# Side-chain replacements in a minibinder against NuoE

The target was NuoE, a subunit of bacterial NADH-quinone oxidoreductase: MPNAARIAEARLAAQQGVDLRELQPVLDDYCEHGTGLIAMLQNTQDVYGYLPRAALQEISLQTGVSLSQIYGVSSFYNQFRLSPVGEYIIDVCHGTACHVAGAVQITEALEEELGIADGKTTSDMKFTLSSVACMGACSQAPVMRIGDQTYGGLTPDSTRKIIRDLMAEVGGTKG

The starting design was a 65-residue minibinder: SPYYYPLIRQIAKKIVERLPDFDDEELFEMVFEAFAHEADKIGIDFDEEEVKEFIREEIKKLRNQ

This is the structural model for those sequences.
Amino acid sequence: MPNAARIAEARLAAQQGVDLRELQPVLDDYCEHGTGLIAMLQNTQDVYGYLPRAALQEISLQTGVSLSQIYGVSSFYNQFRLSPVGEYIIDVCHGTACHVAGAVQITEALEEELGIADGKTTSDMKFTLSSVACMGACSQAPVMRIGDQTYGGLTPDSTRKIIRDLMAEVGGTKG
Amino acid sequence: SPYYYPLIRQIAKKIVERLPDFDDEELFEMVFEAFAHEADKIGIDFDEEEVKEFIREEIKKLRNQ
């Protein structure tokens, strides 16, 4: 019979809609190269957009790192998202150069257009708004990234236009 | 009081806020592990029993709010 922990994990993964096979390259890299816990959690988040509880349980089972340590570390550091994220993650750069150039006003324009606060996800699960430290594009400040696309030289008005056009294209709703 | 107690309060507050569906003993273990990880990283020496007692007190305070 399967291990009881494995059965409970499979149920949780199904409930969360998480394919744990996608985690295996992250676990293989950890085992092969001796990457630290933080790096493994970052790589896990890159796979799913957040840290699903089923993925954290699989990490514990394969690595022997305790669930208490995994949850403690993943919940303490702000960079880790413990809740599902929207289909489009909007990252606004709030590094020093971007702050001087007006990143706060860019985030405010996005909050207005999306109907959510910074750090939250729209109820239709289309958009997550996020503030990040330097993105490496500070010469283009203010900067945001949506998926693989980077937008620089932003104003509140150009930002509103970009997000309105995206919402119309993908059927997003405010709130 | 030890100089690192504000760090423990910060960790406890963040963990309790982000993981409200866990019981106090689970939260205690998570807070201790997160603090121990940070302490090792930045070179804090601490009395394990003293810190554990303080963490339990902090979780009680946070759950009573």

The site centred on a helical stretch of the target from Ser68 to Phe76 and the loop that follows it, with Ile38 and Arg53 nearby. The binder faced it with helix 1, helix 2 and their connecting loop. Every structure and outcome described here was computed, and none was measured.

In each round, a script made several replacements in the best design so far, called the reference, and the variant was compared with it. Replacements always refer to binder residues.

## Round 1: Arg18Lys + Glu25Asp + Lys61Glu

Arg18Lys + Glu25Asp + Lys61Glu was predicted to impair binding severely. In helix 1, Arg18 had hydrogen-bonded to the target backbone at Ser75, Tyr77 and Phe80, whereas binder residues 25 and 61 had no lasting contacts. Lysine offers fewer hydrogen-bond donors than arginine, but the variant could not be placed reliably, so the cause remained uncertain. The starting design stayed the reference.

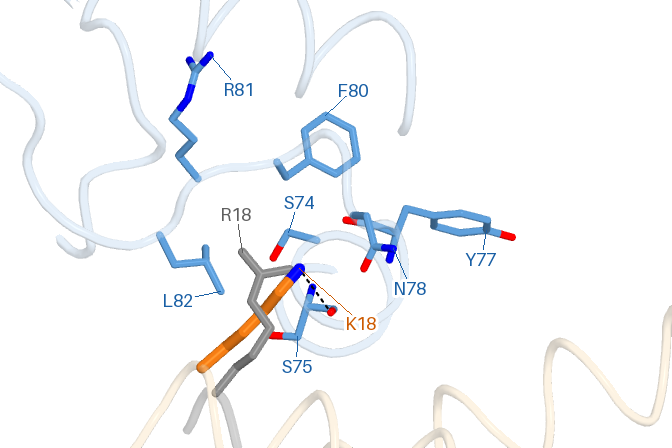
Arg18Lys near target Ser75, Tyr77 and Phe80, with the old side chain gray, the new one orange and target residues blue. The close-ups each come from a single predicted structure, whose polar contacts are dashed; a bond that most other predictions lack is treated as absent in the text.

## Round 2: Leu19Pro + Asp21Phe + Glu38Asp

With Leu19Pro + Asp21Phe + Glu38Asp, predicted binding was reduced, and the variant was dropped. The binder's loop lost both the packing of Leu19 against target Tyr71 and Ser75 and the salt bridge from Asp21 to target Arg53. The binder settled in a different pose, with residue 38 hydrogen-bonding to target Leu67 and Ser68 instead of Tyr77. These new bonds apparently did not make up for the losses.

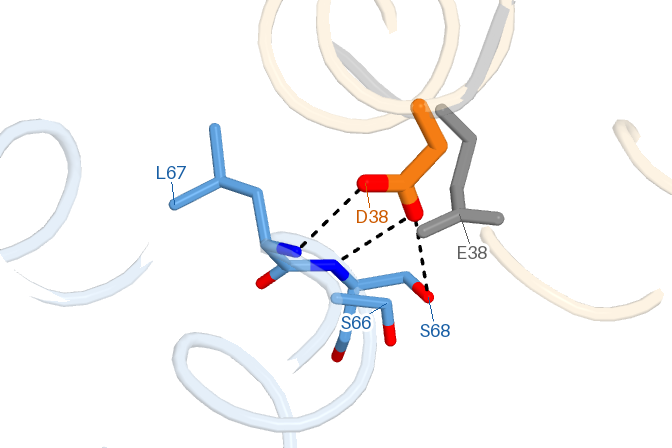
Glu38Asp near target Ser66, Leu67 and Ser68, with the old binder overlaid on the new pose.

## Round 3: Met30Ile + Glu33Lys + Ala34Met

Met30Ile + Glu33Lys + Ala34Met, all in helix 2, was predicted to improve binding and became the reference. Ile30 kept methionine's contacts with target Ser68 and Tyr71, while Lys33 retained Ser68 but not Gln69. Ala34 had met only target Gly72; Met34 also reached Val73, Phe76 and Tyr77. Meanwhile, binder Ile15 and His37 loosened their packing. The added nonpolar contact may have helped, but no single replacement could be credited.

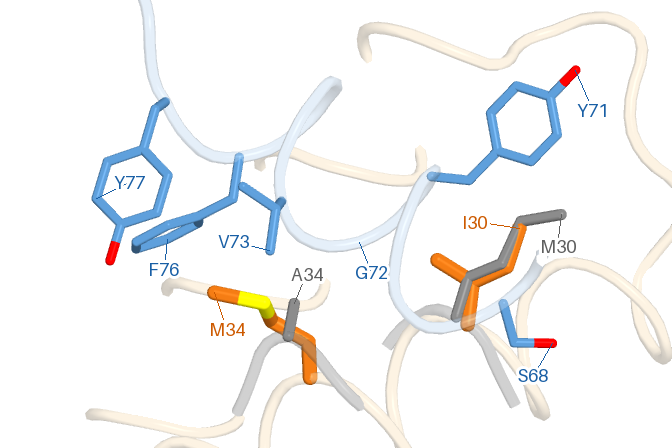
Ala34Met and Met30Ile with target Ser68, Tyr71, Gly72, Val73, Phe76 and Tyr77.

## Round 4: Ile11Phe + Ile15Lys + Asp21Asn

Ile11Phe + Ile15Lys + Asp21Asn was predicted to be very harmful and was discarded. No dependable complex emerged. Ile11 had rested against target Phe76, Ile15 had grazed target Gly72 and Ser75, and Asp21 had paired with target Arg53. Crowding, a partly buried lysine charge and loss of the salt bridge were all plausible causes.

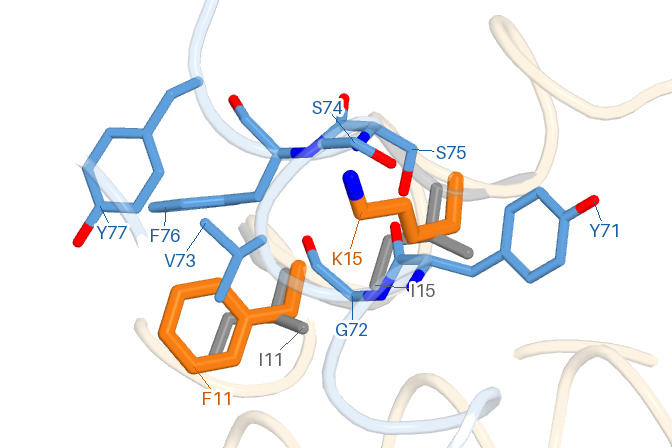
Ile15Lys and Ile11Phe overlaid on the earlier pose, near target Gly72, Ser75 and Phe76.

## Round 5: Asp21Glu + His37Phe

The pair Asp21Glu + His37Phe was predicted to be helpful, and both were carried forward. Glu21 preserved the salt bridge to target Arg53. In helix 2, His37 had only brushed target Gln69, whereas Phe37 lay against target Val73, a good match for a nonpolar ring. Binder Lys41 gained a hydrogen bond to target Tyr77, although binder Phe22 lost contact with Arg53. The new packing was a plausible explanation, but the replacements were not tested separately.

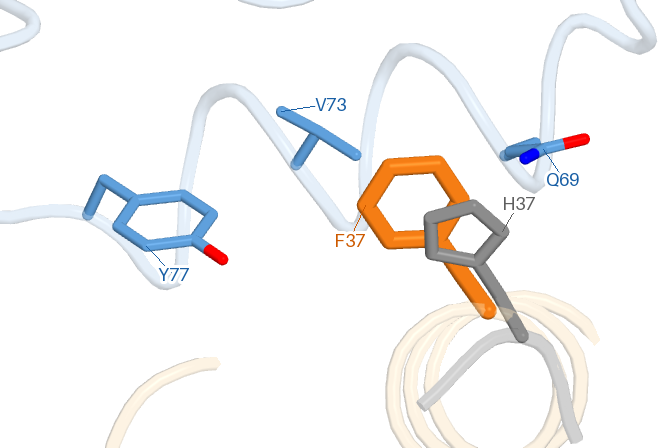
His37Phe with target Gln69, Val73 and Tyr77.

## Round 6: Lys14Phe + Glu21Asn

Predicted binding fell sharply with Lys14Phe + Glu21Asn, so the reference stood. Lys14, in helix 1, had lain along target Phe76 and hydrogen-bonded to target Asn78. A phenylalanine side chain cannot form that bond, and neutral asparagine cannot form a salt bridge with target Arg53. Either loss could have mattered, but the variant's position was too uncertain to tell.

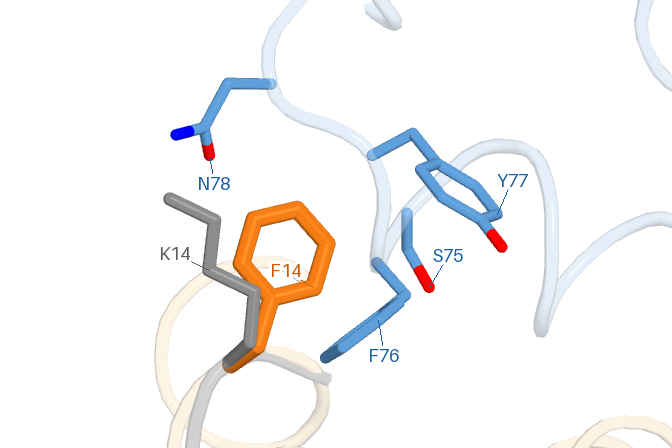
Lys14Phe overlaid on the earlier pose, near target Phe76 and Asn78.

## Round 7: Ile11Thr + Arg18Lys + Lys33Gln

Ile11Thr + Arg18Lys + Lys33Gln was predicted to impair binding greatly and was not kept. Lys18 still touched target Ser75, but of arginine's backbone hydrogen bonds it kept only the one to Phe80. Thr11 remained against target Phe76, while binder Gln10 lost that contact. Lys33 had leaned on target Ser68 and Gln69 in the reference; Gln33 merely skimmed Ser68. Several modest losses may have added up.

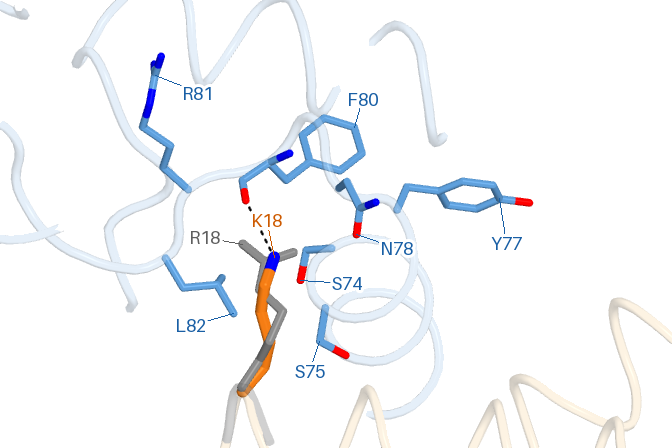
Arg18Lys with target Ser75, Tyr77, Phe80 and Leu82.

## Round 8: Ile15Val + Arg18Lys + Ile42Gln

After Ile15Val + Arg18Lys + Ile42Gln, predicted binding was essentially unchanged, and the reference was retained. Val15 remained at the fringe of target Ser75, and binder residue 42 stayed out of the interface. Lys18 hydrogen-bonded only to the backbone of Ser75, while binder Lys14 gained a bond to the backbone of target Phe76, perhaps compensating. Lysine at position 18 was therefore tolerable in some company, and was unlikely to explain rounds 1 and 7 by itself.

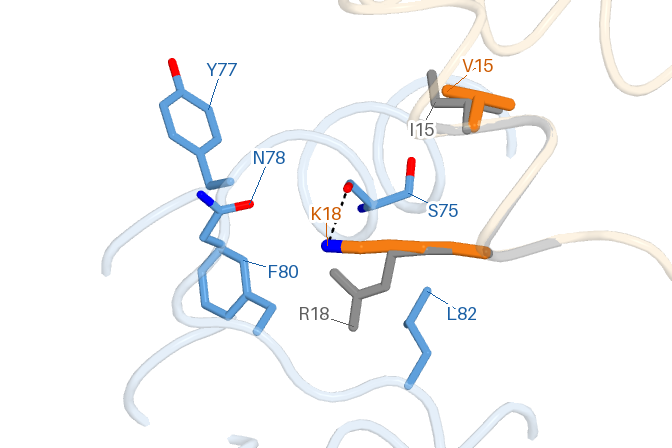
Arg18Lys and Ile15Val near target Ser75, Tyr77 and Phe80, with the old binder overlaid on the new pose.

## Round 9: Glu21Asp + Phe22Val + Glu29Lys

Glu21Asp + Phe22Val + Glu29Lys brought a large drop in predicted binding and was rejected. The salt bridge to target Arg53 disappeared, and binder residues 19 and 22 both came away from target Tyr71. Binder residue 29 stayed marginal beside target Ser68. Aspartate had reached Arg53 in earlier designs, so its shortness was an incomplete explanation; losing the ring of Phe22 may have loosened the whole loop.

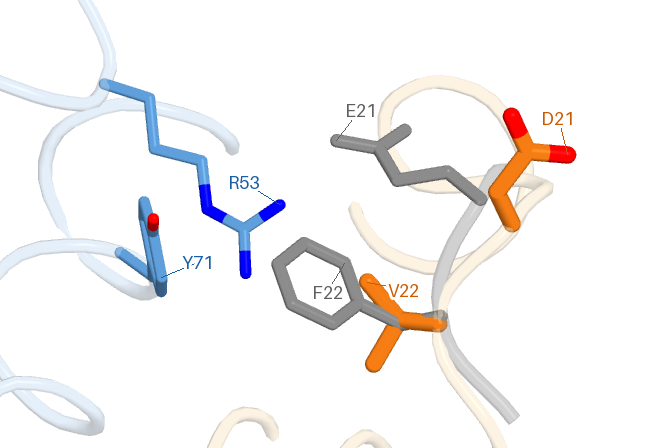
Glu21Asp and Phe22Val with target Arg53 and Tyr71.

## Round 10: Lys14Ile + Arg18Tyr + Met34Lys

Lys14Ile + Arg18Tyr + Met34Lys was predicted to be strongly harmful and was set aside. The variant had no trustworthy placement. It lacked the binder side chains that had hydrogen-bonded to target Asn78 and the nearby backbone. It also put a charge where Met34 had nestled among target Gly72, Val73, Phe76 and Tyr77, probably a costly place to strip water from lysine.

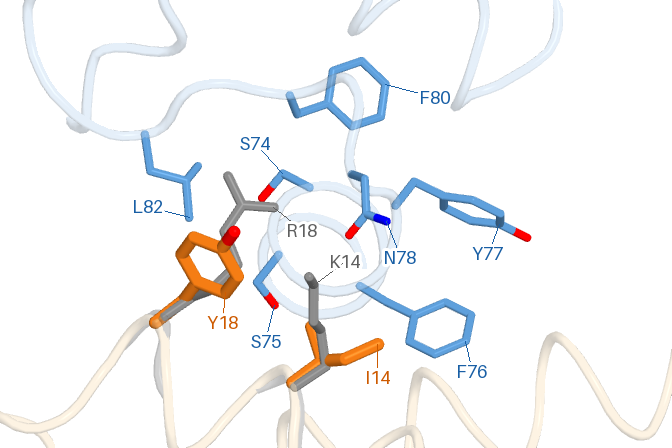
Arg18Tyr and Lys14Ile overlaid on the earlier pose, near target Ser75, Phe76, Asn78 and Phe80.

## Round 11: Arg18Asn + Leu19Val + Glu29Ala

With Arg18Asn + Leu19Val + Glu29Ala, predicted binding was much reduced, and none was adopted. Asn18 kept its hold on target Ser75 but did not reach Tyr77, Phe80 or Leu82. Val19 made only glancing contacts where leucine had sat against target Tyr71 and Ser75. Ala29, like the glutamate before it, hardly met target Ser68. Shortening the neighbouring residues 18 and 19 together probably left this patch poorly filled.

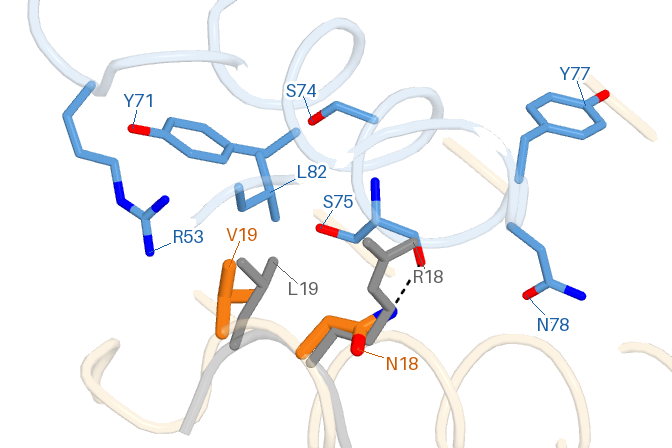
Arg18Asn and Leu19Val with target Tyr71, Ser75, Tyr77 and Leu82.

## Round 12: Lys14Pro + Lys33Val + Phe37Leu

Lys14Pro + Lys33Val + Phe37Leu was predicted to impair binding, leaving the reference in place. Pro14 still touched target Phe76 but lost the hydrogen bond to Asn78, and proline tends to strain a helix. Val33 preserved lysine's contacts, while Leu37 met target Gln69 instead of Val73. Binder Met34 and Glu38 lost their interactions with target Tyr77, and binder Gln10 left Phe76, suggesting that both helices sat less snugly.

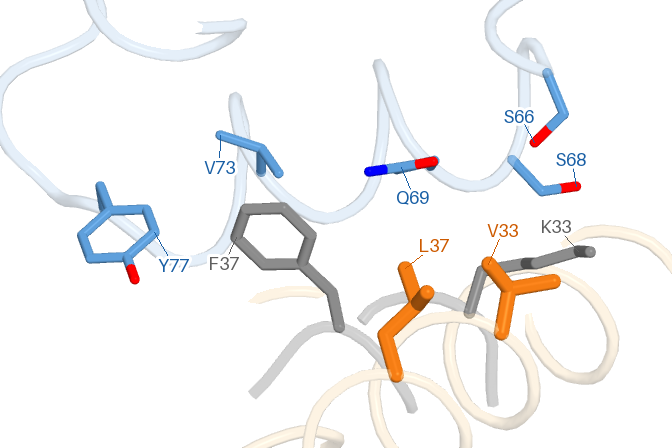
Lys33Val and Phe37Leu with target Ser68, Gln69, Val73 and Tyr77.

## Round 13: Arg18Tyr + Leu19Phe + Glu38Leu

For Arg18Tyr + Leu19Phe + Glu38Leu, predicted binding was heavily reduced, and the set was discarded. The modelling did not settle on a complex. Adjacent aromatic rings may have been too bulky beside target Tyr71 and Ser75. Tyrosine also cannot copy arginine's spread of hydrogen bonds, and leucine cannot accept the one that binder Glu38 had received from target Tyr77.

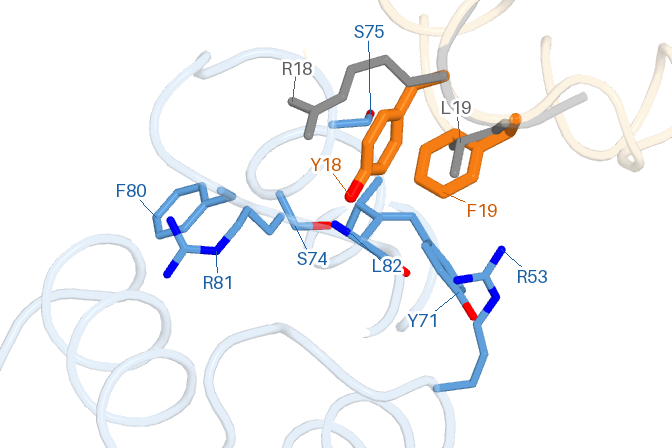
Arg18Tyr and Leu19Phe overlaid on the earlier pose, near target Tyr71, Ser75 and Phe80.

## Round 14: Lys14Tyr + Phe37Gln

Lys14Tyr + Phe37Gln was predicted to do great harm to binding and was not retained. Tyrosine put a rigid ring where flexible lysine had spanned target Phe76 and Asn78, and glutamine offered a polar amide where phenylalanine had covered target Val73. Both were plausible mismatches, though no reliable structure was available to distinguish them.

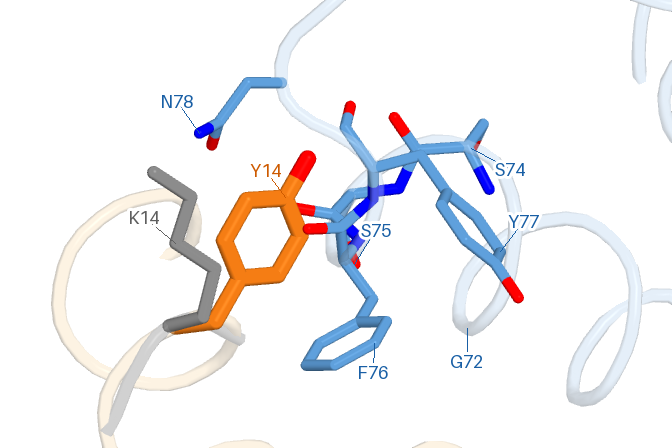
Lys14Tyr overlaid on the earlier pose, near target Phe76 and Asn78.

## Round 15: Ile15Tyr + Leu19Glu

The combination Ile15Tyr + Leu19Glu reduced predicted binding drastically, and the reference stayed. The variant found no convincing position on the target. Although Ile15 had made only light contact with target Gly72 and Ser75, there may have been no room for tyrosine. Glu19 brought a charge to the spot where leucine had covered the ring of target Tyr71.

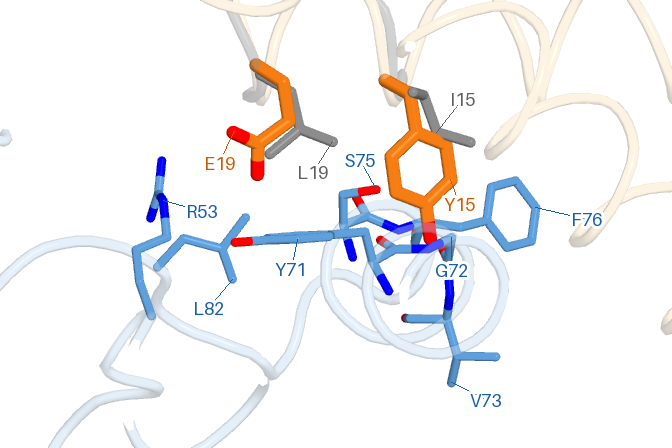
Leu19Glu and Ile15Tyr overlaid on the earlier pose, near target Tyr71, Gly72 and Ser75.

## Round 16: Ile15Val + Met34Ala + Glu58Gln

Ile15Val + Met34Ala + Glu58Gln was predicted to improve binding and became the new reference. Val15 only brushed target Ser75, and binder residue 58, in helix 3, stayed clear of the target. The restored Ala34 touched only target Gly72, giving up methionine's wider contacts. However, binder Phe37 now reached target Leu37, and binder Glu38 lay against target Phe76. Smaller side chains may have let helix 2 seat better. The result also cautioned against crediting Met34 for round 3.

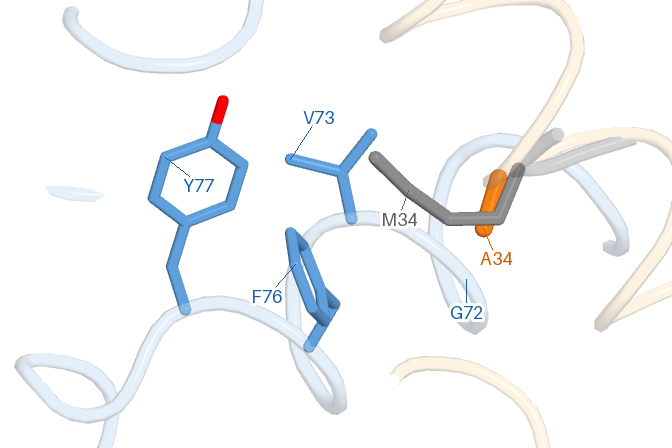
Met34Ala with target Gly72, Val73, Phe76 and Tyr77.

## Round 17: Arg18Ser + Phe22Tyr + Glu38Ile

Arg18Ser + Phe22Tyr + Glu38Ile was predicted to be highly harmful and was dropped. The binder shifted: Ser18 met target Tyr71 without arginine's backbone bonds, and Tyr22 left Tyr71 to graze target Leu67. Ile38 touched target Gly72 and Phe76 but lost the bond to Tyr77. Helix 1 found new contacts, yet binder Ile11 and Lys14 left Phe76, and the bond to target Asn78 broke. The lost hydrogen bonds had probably helped to hold the original alignment.

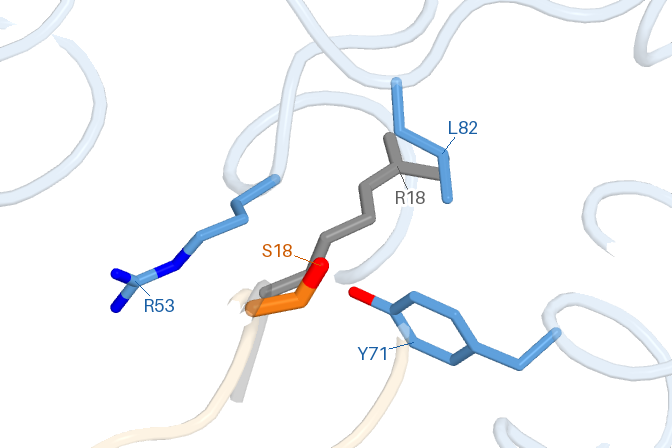
Arg18Ser near target Arg53, Tyr71 and Leu82, with the old binder overlaid on the new pose.

## Round 18: Ile30His + Glu38Trp

Under Ile30His + Glu38Trp, predicted binding deteriorated steeply, and neither was kept. Histidine brought a polar ring to where Ile30 had fitted against target Ser68 and Tyr71. Tryptophan added bulk beside target Phe76 and Tyr77 and removed the carboxylate that had bonded to Tyr77. With no credible pose for the variant, these remained possible explanations only.

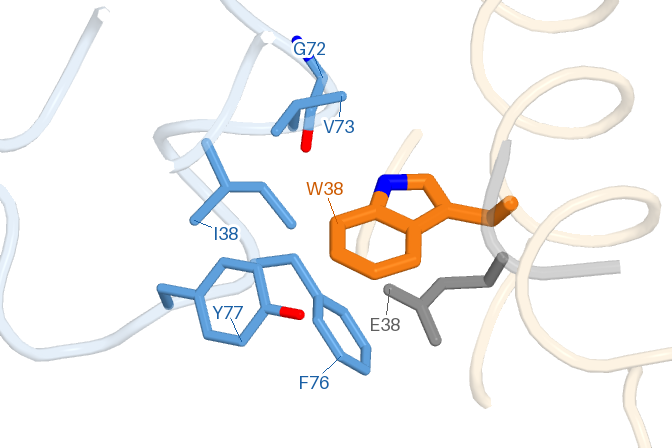
Glu38Trp with target Ile38, Gly72, Val73, Phe76 and Tyr77.

## The resulting design

The best design was the reference from round 16: SPYYYPLIRQIAKKVVERLPEFDDEELFEIVFKAFAFEADKIGIDFDEEEVKEFIREQIKKLRNQ

It differed from the start by Ile15Val + Asp21Glu + Met30Ile + Glu33Lys + His37Phe + Glu58Gln. Its predicted binding was greatly improved, and its interface was modelled with confidence.

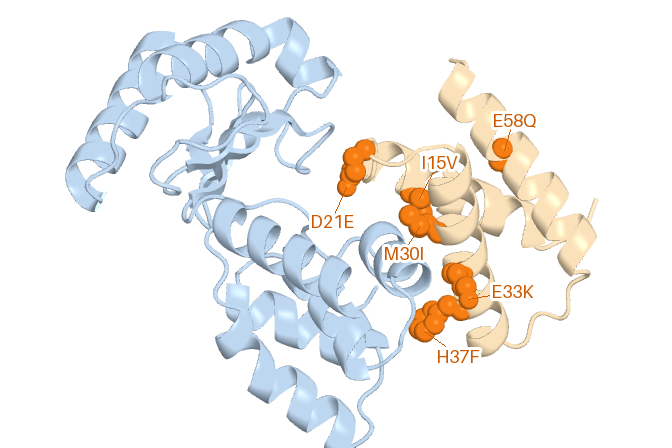
The whole final complex, with the target pale blue, the binder pale orange and side chains that differ from the start as orange spheres.

## What this target wants from a binder

Because replacements were always made together, these preferences are inferences. In helix 1, the predictions favored Gln10, Ile11 and Lys14 around target Phe76, with the lysine also bonding to target Asn78. They favored arginine at binder position 18 to engage the target backbone at Ser75, Tyr77 and Phe80; lysine there was tolerated in only one combination. In the binder's loop, they favored Leu19 and Phe22 against target Tyr71, and an acidic residue at 21 facing target Arg53.

In helix 2, the predictions favored a nonpolar residue at 30 against target Ser68 and Tyr71, and phenylalanine at 37 against target Leu37, Ile38, Gln69 and Val73. Binder Glu38 and Lys41 supplied hydrogen bonds to target Tyr77, and binder Lys33 lay along target Ser68 and Gln69. Alanine sufficed at binder position 34, opposite target Gly72, as did valine at 15.

The predictions disfavored combinations that put aromatic rings at binder positions 11, 14, 15, 18, 19 or 38, placed charges at 15, 19 or 34, or removed the acid at 21 or 38.